The starting design was a nanobody modelled against ThiS, a bacterial thiamine biosynthesis protein. Its CDR1 and CDR2 gathered around the end of a target helix and the loop that follows, framework residues lay along that helix and the nearby strands, and CDR3 reached a largely hydrophobic patch beside them. All structures and binding effects described here were computed, and however plausible, they remain predictions.

Target sequence: MKEHISVMVNGVTEKVPRGKSLLWLKDILGEKDANMIVERNGVFVYPQQYDSVFVEDGDTIEFINPDFGG

Starting nanobody: EVQLVESGGGVVQPGGSLRLSCAASGFTLSTRYSYWYRQAAGIERELIASINDGGRTSYVDSVKGRFTISRDNSENTMYLQMNSLRAEDTGLYYCASREAGRPPRGGPWYKYWGQGTLVTVSS

Backbone model:
């Protein structure tokens, strides 16, 4: 089992350790805005789920600023 | 012109310390999210540390407790203090910076990258 995985975050491939949650990923990338929306593989993730949803190799993660739309 | 320039790399013995600098020009570091990456030979570049626009820092487990990322806003420069260096820390170290909290419409995050500075840990 590889110790690192590749995830695509807002179009940028990141090599990160295996076994980390969305919450961890959000934190290492510096995303602390409470209003930020997260989608995993095109599916909205509720904030209460960030620490129980784990990123996997090949995942696509989008951090979306709701103010961007308007 | 936008530029990130790393410096401070060199040869150091195991257990030693080294401080890397990342000087920015053409934009203000304190309004952006910034990162250090490292790349060992034959391996893809990995994220190791971050500092956001509010100054909050985060680290991967392999460097936590040994490396410290910091930023001097008056000098528009980011640093990586590396202590207790090990042979596996050998590699090319890059700084990167991206827009905080506002992904581009219809596109990916846009990062600025430095050219890299080489750190060699050998006895």
């Amino acid at each position: 089992m590889k110790e690192h995985i590749s995830v695509m975050v807002n179009g940028v491939t990141e090599k990160v350790p295996r076994g980390k949650s969305l919450l961890w990923l959000k934190d290492i990338l510096g995303e602390k805005d409470a209003n930020m929306i997260v989608e995993r593989n095109g599916v909205f993730v509720y904030p209460q789920q960030y620490d129980s949803v784990f990123v996997e190799d090949g995942d696509t993660i989008e951090f979306i600023n709701p103010d961007f739309g308007g | 012109e936008v530029q990130l320039v790393e410096s401070g790399g060199g040869v150091v013995q195991p257990g030693g310390s080294l401080r890397l600098s990342c000087a920015a020009s053409g934009f203000t570091l304190s309004t952006r999210y910034s990162y250090w990456y490292r790349q060992a030979a034959g391996i893809e570049r990995e994220l190791i540390a971050s500092i956001n626009d509010g100054g909050r820092t985060s680290y991967v487990d392999s460097v936590k407790g040994r490396f410290t990322i910091s930023r001097d806003n008056s000098e528009n420069t980011m640093y990586l203090q590396m202590n207790s260096l090990r042979a596996e820390d050998t590699g090319l170290y890059y700084c990167a910076s991206r827009e905080a909290g506002r992904p581009p419409r219809g596109g990916p995050w846009y990062k600025y990258w430095g050219q890299g500075t080489l750190v060699t840990v050998s006895s």

Residues are numbered sequentially along each chain, not by an antibody scheme. Each mutant was made from, and compared with, the best design up to that point, called the parent.

The first mutant was Y33G, in CDR1, where Tyr33 lay against target Gly30 and Glu31. The modelled interaction got weaker. Glycine kept no lasting contact, the binder's Asn52 lost its hydrogen bond to target Gly30, and its Tyr37 and Ser58 lost some packing. A side chain here probably helped seat the surrounding interface.

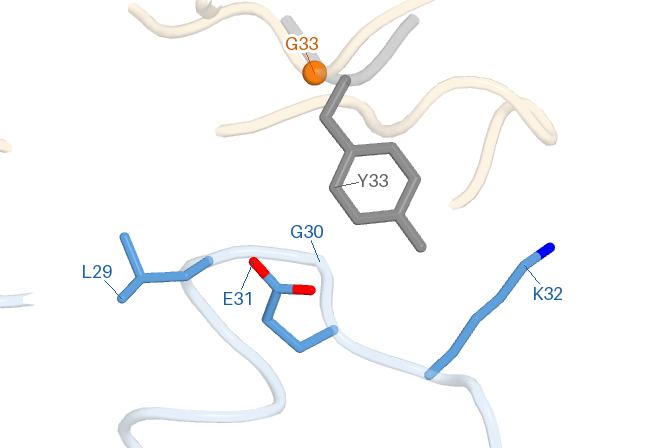
Y33G beside target Leu29, Gly30, Glu31 and Lys32, with the old side chain in gray, the new residue in orange and the target in blue. These views use one predicted model apiece and draw its polar contacts as dashes; the text goes by what most predictions agree on, which may be fewer bonds.

Y35I replaced a CDR1 tyrosine that rested on target Leu29 and hydrogen-bonded to its backbone. The modelled interaction became much weaker, and the nanobody could not be placed reliably. Isoleucine is shorter and has no hydroxyl, so it presumably could not supply that bond.

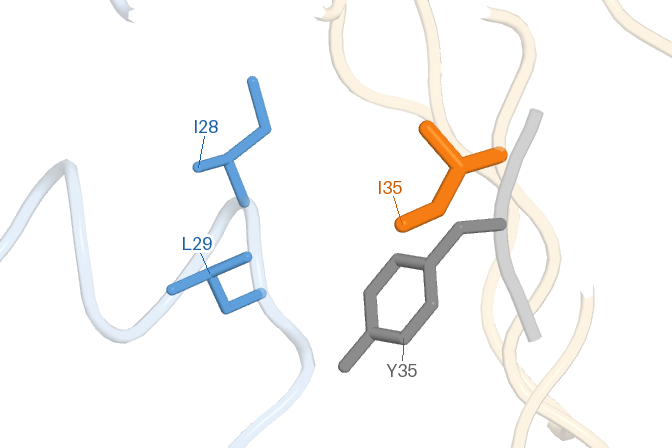
Y35I with target Ile28 and Leu29.

S50Y+K111N changed CDR2 Ser50, which hydrogen-bonded to the backbone of target Ile28, and CDR3 Lys111, which formed a salt bridge with target Glu14. The result was a far weaker modelled interaction with no dependable binding geometry. Tyrosine may have crowded the helix end, though the effects of the two edits could not be separated.

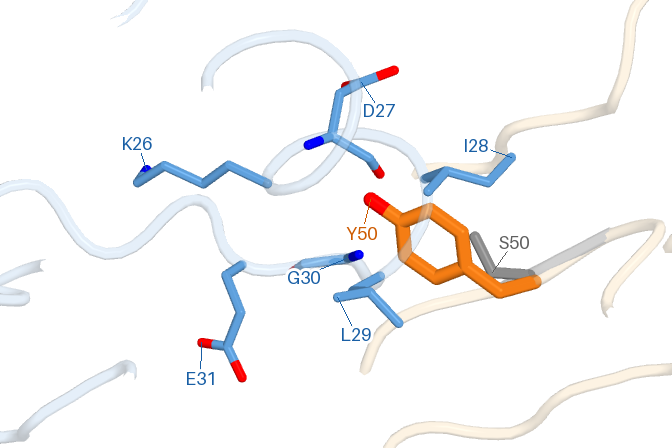
S50Y overlaid on the parent's pose, with target Lys26 through Glu31.

In Y35M+W109K, the tyrosine on target Leu29 was exchanged along with CDR3 Trp109. That tryptophan nestled against target Val9, Asn10, Glu31 and Phe63, and its main chain bonded to that of Asn10. The modelled interaction weakened greatly, leaving the pose uncertain. Both edits removed aromatic surface, and a charged lysine was probably ill suited to the valine and phenylalanine.

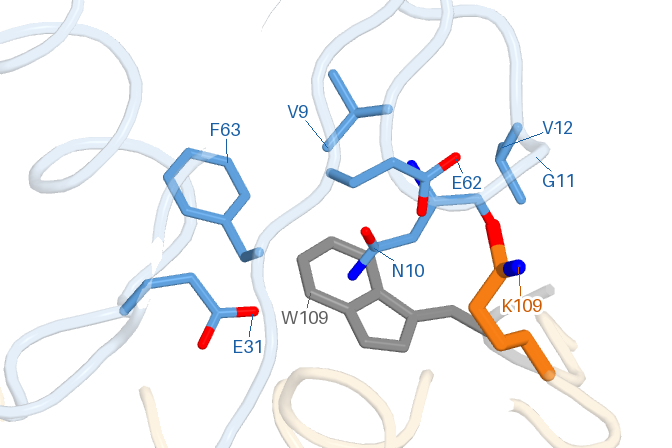
W109K among target Val9, Asn10, Glu31 and Phe63.

S58D+R105V edited Ser58, which hydrogen-bonded to target Asp27 and touched Ile28, and Arg105, which only grazed target Phe68. This mutant had a much weaker modelled interaction and no trustworthy placement. Repulsion between the new aspartate and target Asp27 was a likely cause, although the valine may have contributed.

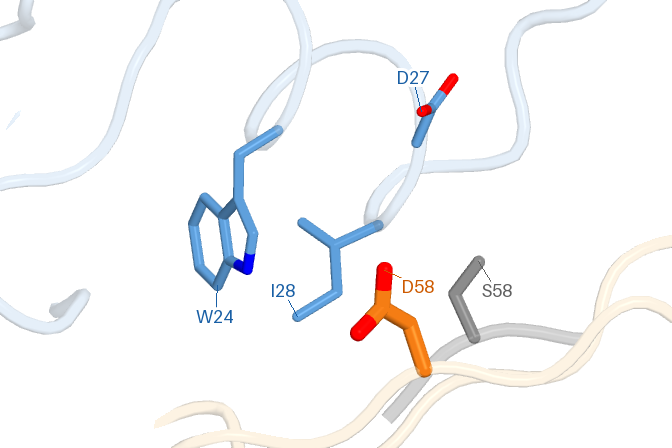
S58D near target Trp24, Asp27 and Ile28.

S50L+P103V replaced the serine bonded to target Ile28 and a CDR3 proline that lightly brushed target Asn65. The modelled interaction got far weaker, and no clear pose emerged. Leucine added bulk without a hydroxyl, while losing the proline may have loosened CDR3. Either could have mattered.

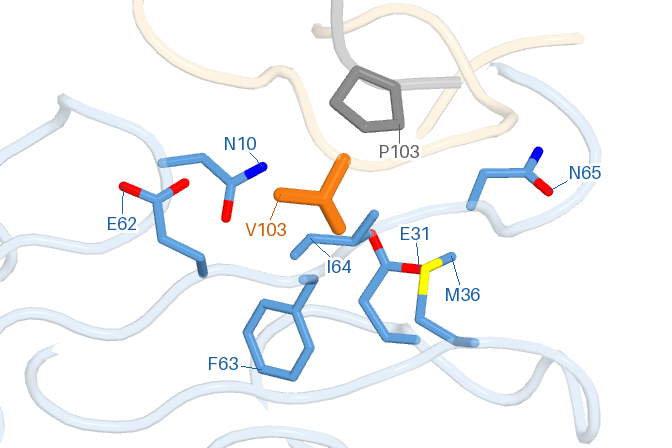
P103V overlaid on the parent's pose, near target Asn10, Met36, Phe63, Ile64 and Asn65.

Y35N+R98D altered two binder residues that hydrogen-bonded to the backbone of target Leu29, with Arg98 also pairing with target Glu31. A large weakening of the modelled interaction followed, without a credible arrangement of the complex. Asparagine was probably too short to stand in for tyrosine, and aspartate would have put a negative charge near that glutamate.

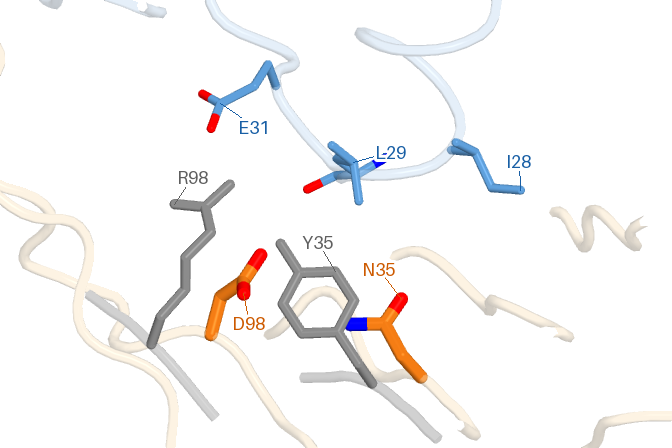
Y35N+R98D with target Ile28, Leu29 and Glu31.

S50V+R105I put branched hydrophobic residues in place of the serine at target Ile28 and the arginine skimming target Phe68. The modelled interaction was much weaker, and the contacts could not be read with confidence. Valine is only modestly larger than serine, which suggested that the hydroxyl itself mattered, though the second edit clouded the comparison.

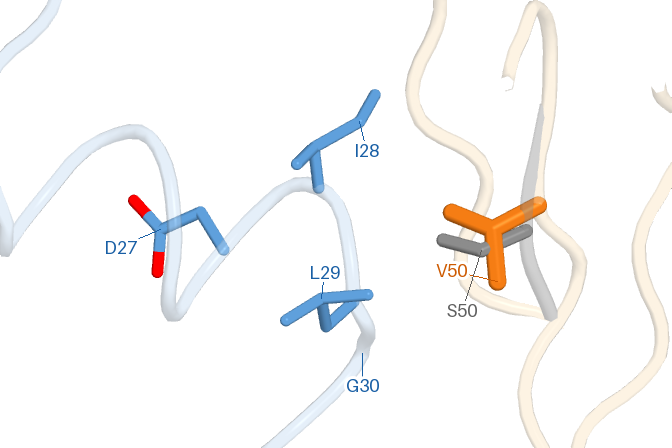
S50V beside target Asp27 through Gly30.

Both edits in S50Y+R56Y fell in CDR2, where Ser50 bonded to target Ile28, and Arg56 made a salt bridge with target Asp27 and leaned on Lys32. Together they made the modelled interaction far weaker, with no settled pose. The rings may have been hard to accommodate at the helix end, and tyrosine could not preserve the charge pair.

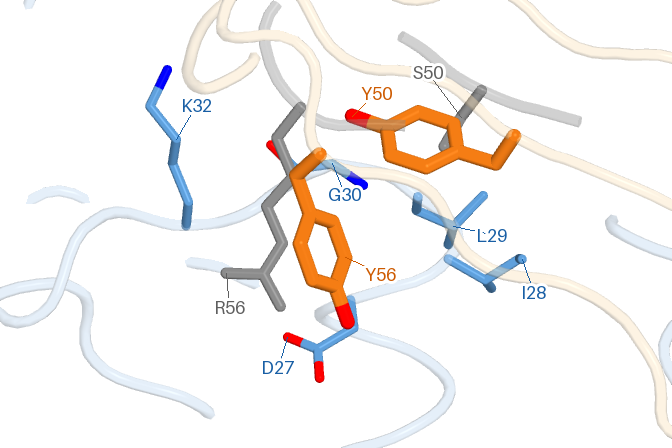
S50Y+R56Y with target Asp27, Ile28 and Lys32.

S50R changed only the serine bonded to the backbone of target Ile28. That was enough to weaken the modelled interaction greatly and leave the nanobody's position in doubt. Arginine can donate hydrogen bonds but is far longer than serine. Along with the tyrosine, leucine and valine mutants, this pointed to a tight site suited to a small polar side chain.

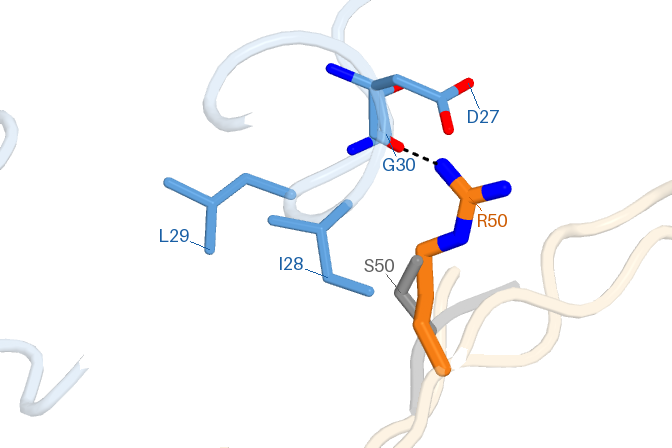
S50R next to target Asp27, Ile28, Leu29 and Gly30.

N52D+R105K exchanged Asn52, which sat against target Gly30 and bonded to its backbone, and Arg105, at the fringe of target Phe68. The modelled interaction came out weaker. Lys105 gained a salt bridge to target Glu39 and contact with Ile64, but Asp52 scarcely reached target Gly30 and Lys32. Aspartate lacks the amide's hydrogen-bond donor, and that loss may have outweighed the lysine's gains.

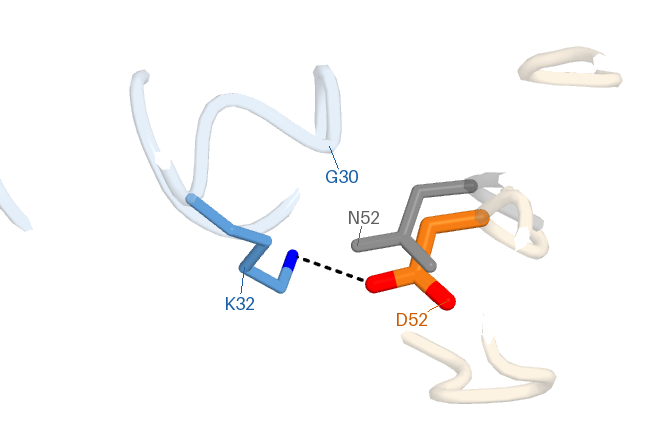
N52D with target Gly30 and Lys32.

Y33R put arginine in place of the ring covering target Gly30 and Glu31. The modelled interaction became far weaker, and no reliable pose was found. Although the nearby glutamate offered an opposite charge, the long, flexible side chain may have fitted poorly so close to the target loop.

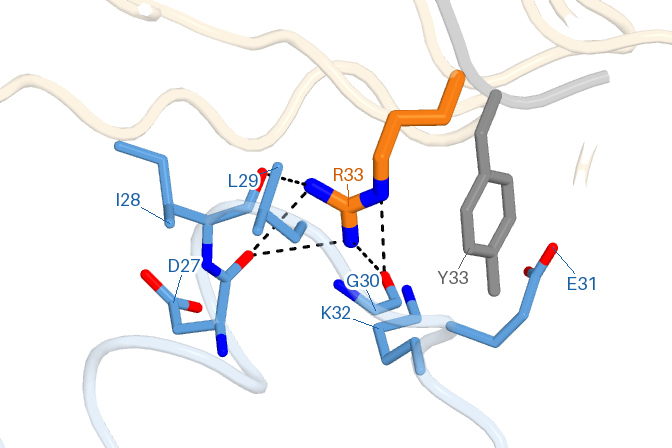
Y33R alongside target Asp27 through Lys32.

Y33N+S58A changed the same tyrosine on target Gly30 and Glu31, plus the serine hydrogen-bonded to target Asp27. The modelled interaction got stronger, and this mutant became the parent. Asn33 hydrogen-bonded to the backbones of target Leu29 and Gly30, while Ala58 gave up the serine's bonds but stayed against target Asp27 and Ile28. The binder's Arg102 also came to rest on target Asn65. A short amide plausibly suited the exposed loop backbone, but neither edit was tested alone.

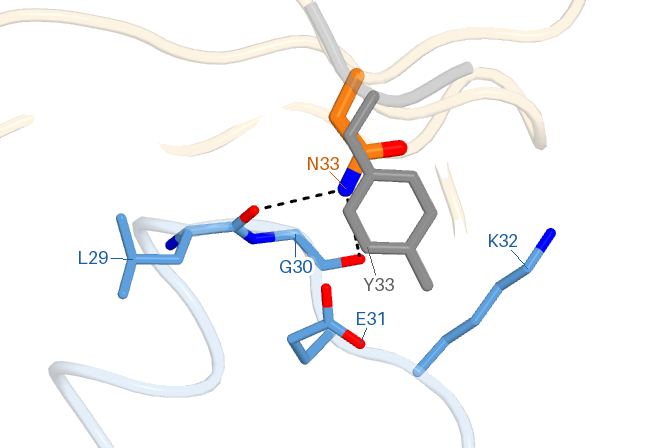
Y33N with target Leu29, Gly30, Glu31 and Lys32.

R98Y+W109T replaced the arginine holding target Leu29 and Glu31 and the tryptophan on the patch around target Val9 and Phe63. Relative to the new parent, the modelled interaction weakened. Tyr98 merely brushed target Val9 and Val12, Thr109 had no persistent partner, and the binder's Arg102 lost its packing against target Asn65. The missing salt bridge and the loss of the broad indole surface probably both counted.

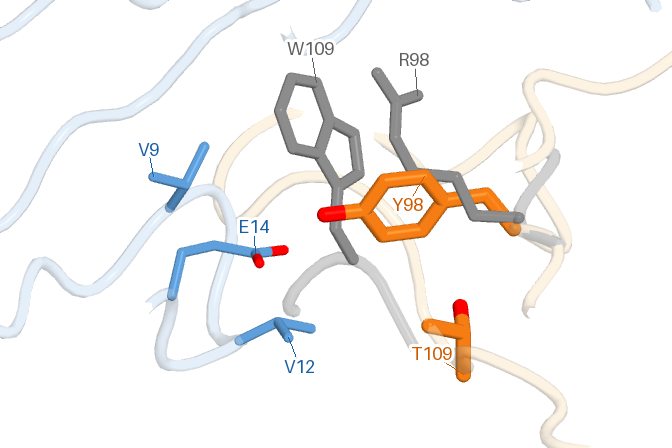
R98Y+W109T with the parent overlaid on the mutant's pose, near target Val9, Val12 and Glu14.

R102P edited the CDR3 arginine resting on target Asn65. It strengthened the modelled interaction and was carried forward. Pro102 fitted against target Met36, Phe63 and Ile64 as well as Asn65, and the binder's Lys111 gained contact with target Val12. The compact nonpolar ring likely matched this mostly hydrophobic surface, and it may also have stiffened the loop.

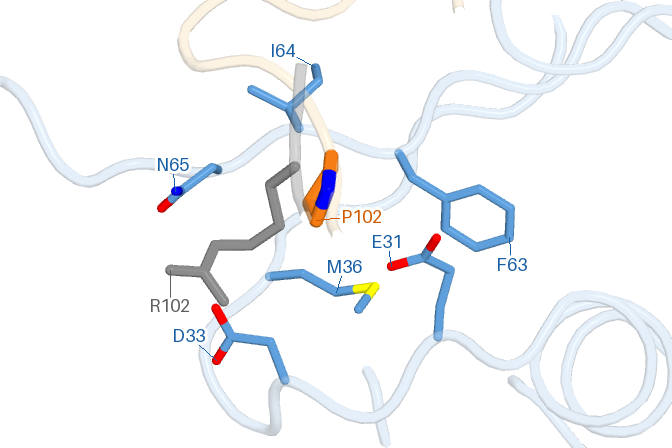
R102P among target Met36, Phe63, Ile64 and Asn65.

Y59F removed the hydroxyl from a CDR2 tyrosine in marginal contact with target Ile28. The modelled interaction was essentially unchanged, so the parent was kept. Phe59 was equally peripheral, suggesting that the hydroxyl contributed little.

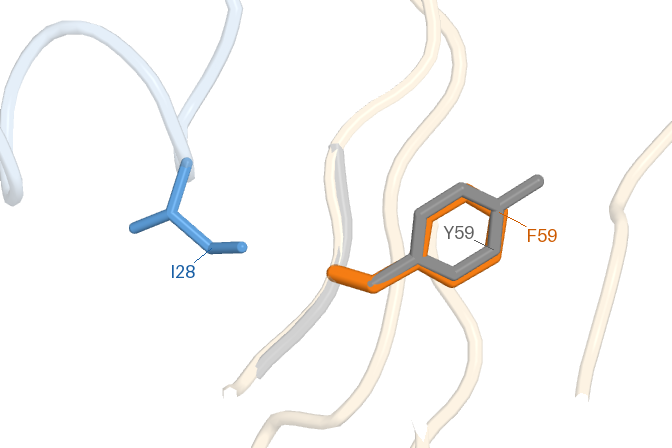
Y59F near target Ile28.

R98M changed only the arginine that bonded to the backbone of target Leu29 and paired with Glu31. A weaker modelled interaction resulted. Methionine retained just a glancing contact with the glutamate, so a long side chain was apparently insufficient without arginine's charged, hydrogen-bonding tip.

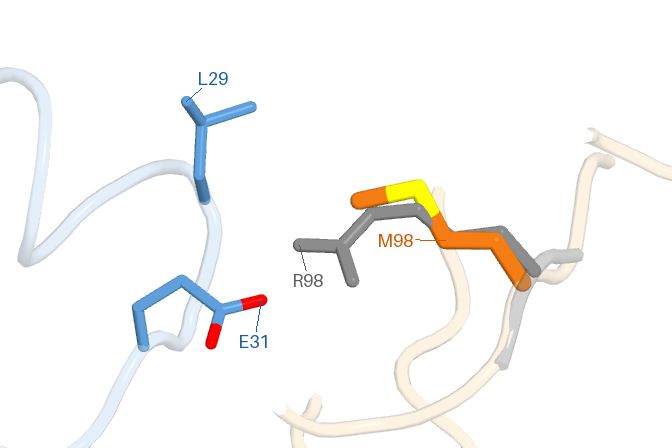
R98M with target Leu29 and Glu31.

G107D+K111L altered CDR3 Gly107, whose backbone bonded to target Asn10 and Glu62, and Lys111, which touched target Val12 and paired with Glu14. The modelled interaction grew stronger, and both edits passed into the parent. Asp107 made no stable contact, and Leu111 kept only the contact with target Val12. Elsewhere, the binder's Pro103 met target Asn10 and its Arg105 gained a salt bridge to target Glu39 and packing against Ile64, while its Val60 left target Pro17. Since the edited positions themselves lost polar contacts, the benefit may have come from CDR3 settling differently, with neither edit separately credited.

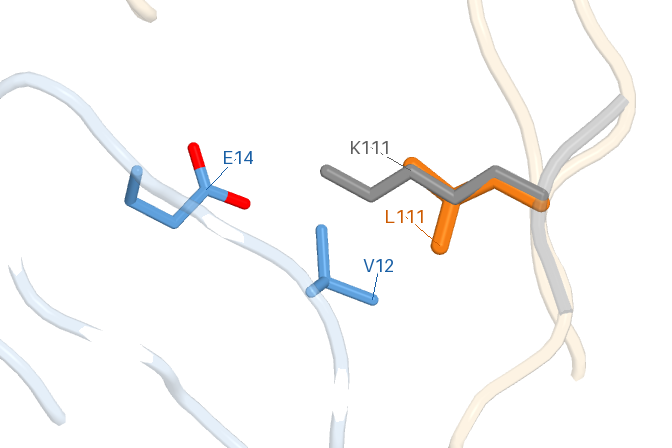
K111L beside target Val12 and Glu14.

N52L replaced the asparagine that lay on target Gly30 and bonded to its backbone. The modelled interaction got weaker. Leucine still touched the glycine but could not make the bond, and the binder's Asn33 and Gly101 lost hydrogen bonds to target Glu31. New contacts from binder Glu44 to target Ser6 and from binder Pro102 to target Glu31 and Asp33 did not compensate. As with aspartate at this position, the missing amide was the likely problem.

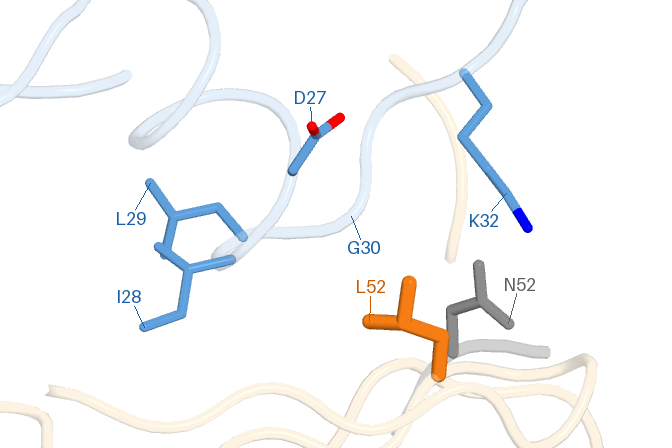
N52L with target Asp27 through Gly30 and Lys32.

The best design overall carried Y33N+S58A+R102P+G107D+K111L. Its modelled interaction was much stronger than that of the starting design, and its interface was predicted with confidence.

Final nanobody: EVQLVESGGGVVQPGGSLRLSCAASGFTLSTRNSYWYRQAAGIERELIASINDGGRTAYVDSVKGRFTISRDNSENTMYLQMNSLRAEDTGLYYCASREAGPPPRGDPWYLYWGQGTLVTVSS

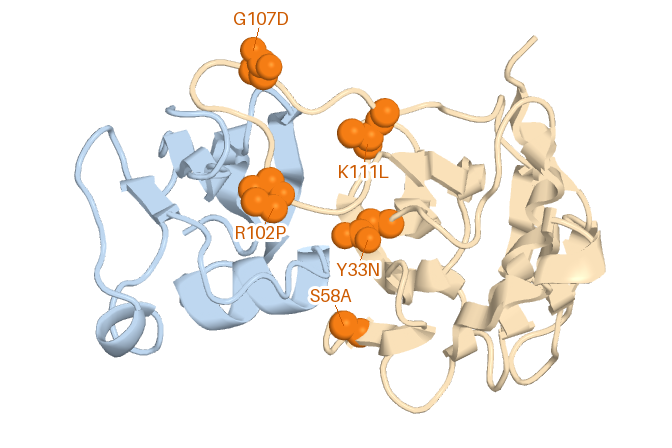
The whole final complex, with ThiS in pale blue, the nanobody in pale orange and the side chains that differ from the start as orange spheres.

Taken together, the predictions favored a binder that offered hydrogen bonds to the target backbone at Ile28, Leu29 and Gly30, where the helix ends. On the nanobody, that meant a small hydroxyl at Ser50, the reach of Tyr35, short amides at Asn33 and Asn52, and the positive tip of Arg98, which also paired with target Glu31. They also favored nonpolar cover for the neighbouring surface, with the large ring of Trp109 on target Val9 and Phe63 and a compact Pro102 on target Met36, Phe63 and Ile64. Around this core, binder Ala58 and Leu111 met target Ile28 and Val12 respectively, and binder Arg105 paired with target Glu39, though none of those positions was varied alone.

The clearest things to avoid in the binder, by these predictions, were bulk at position 50, glycine or arginine at 33, and loss of the tyrosine at 35, the amide at 52 or the arginine at 98. Paired edits also argued, less directly, against replacing Trp109 or placing an acid at 58 beside target Asp27.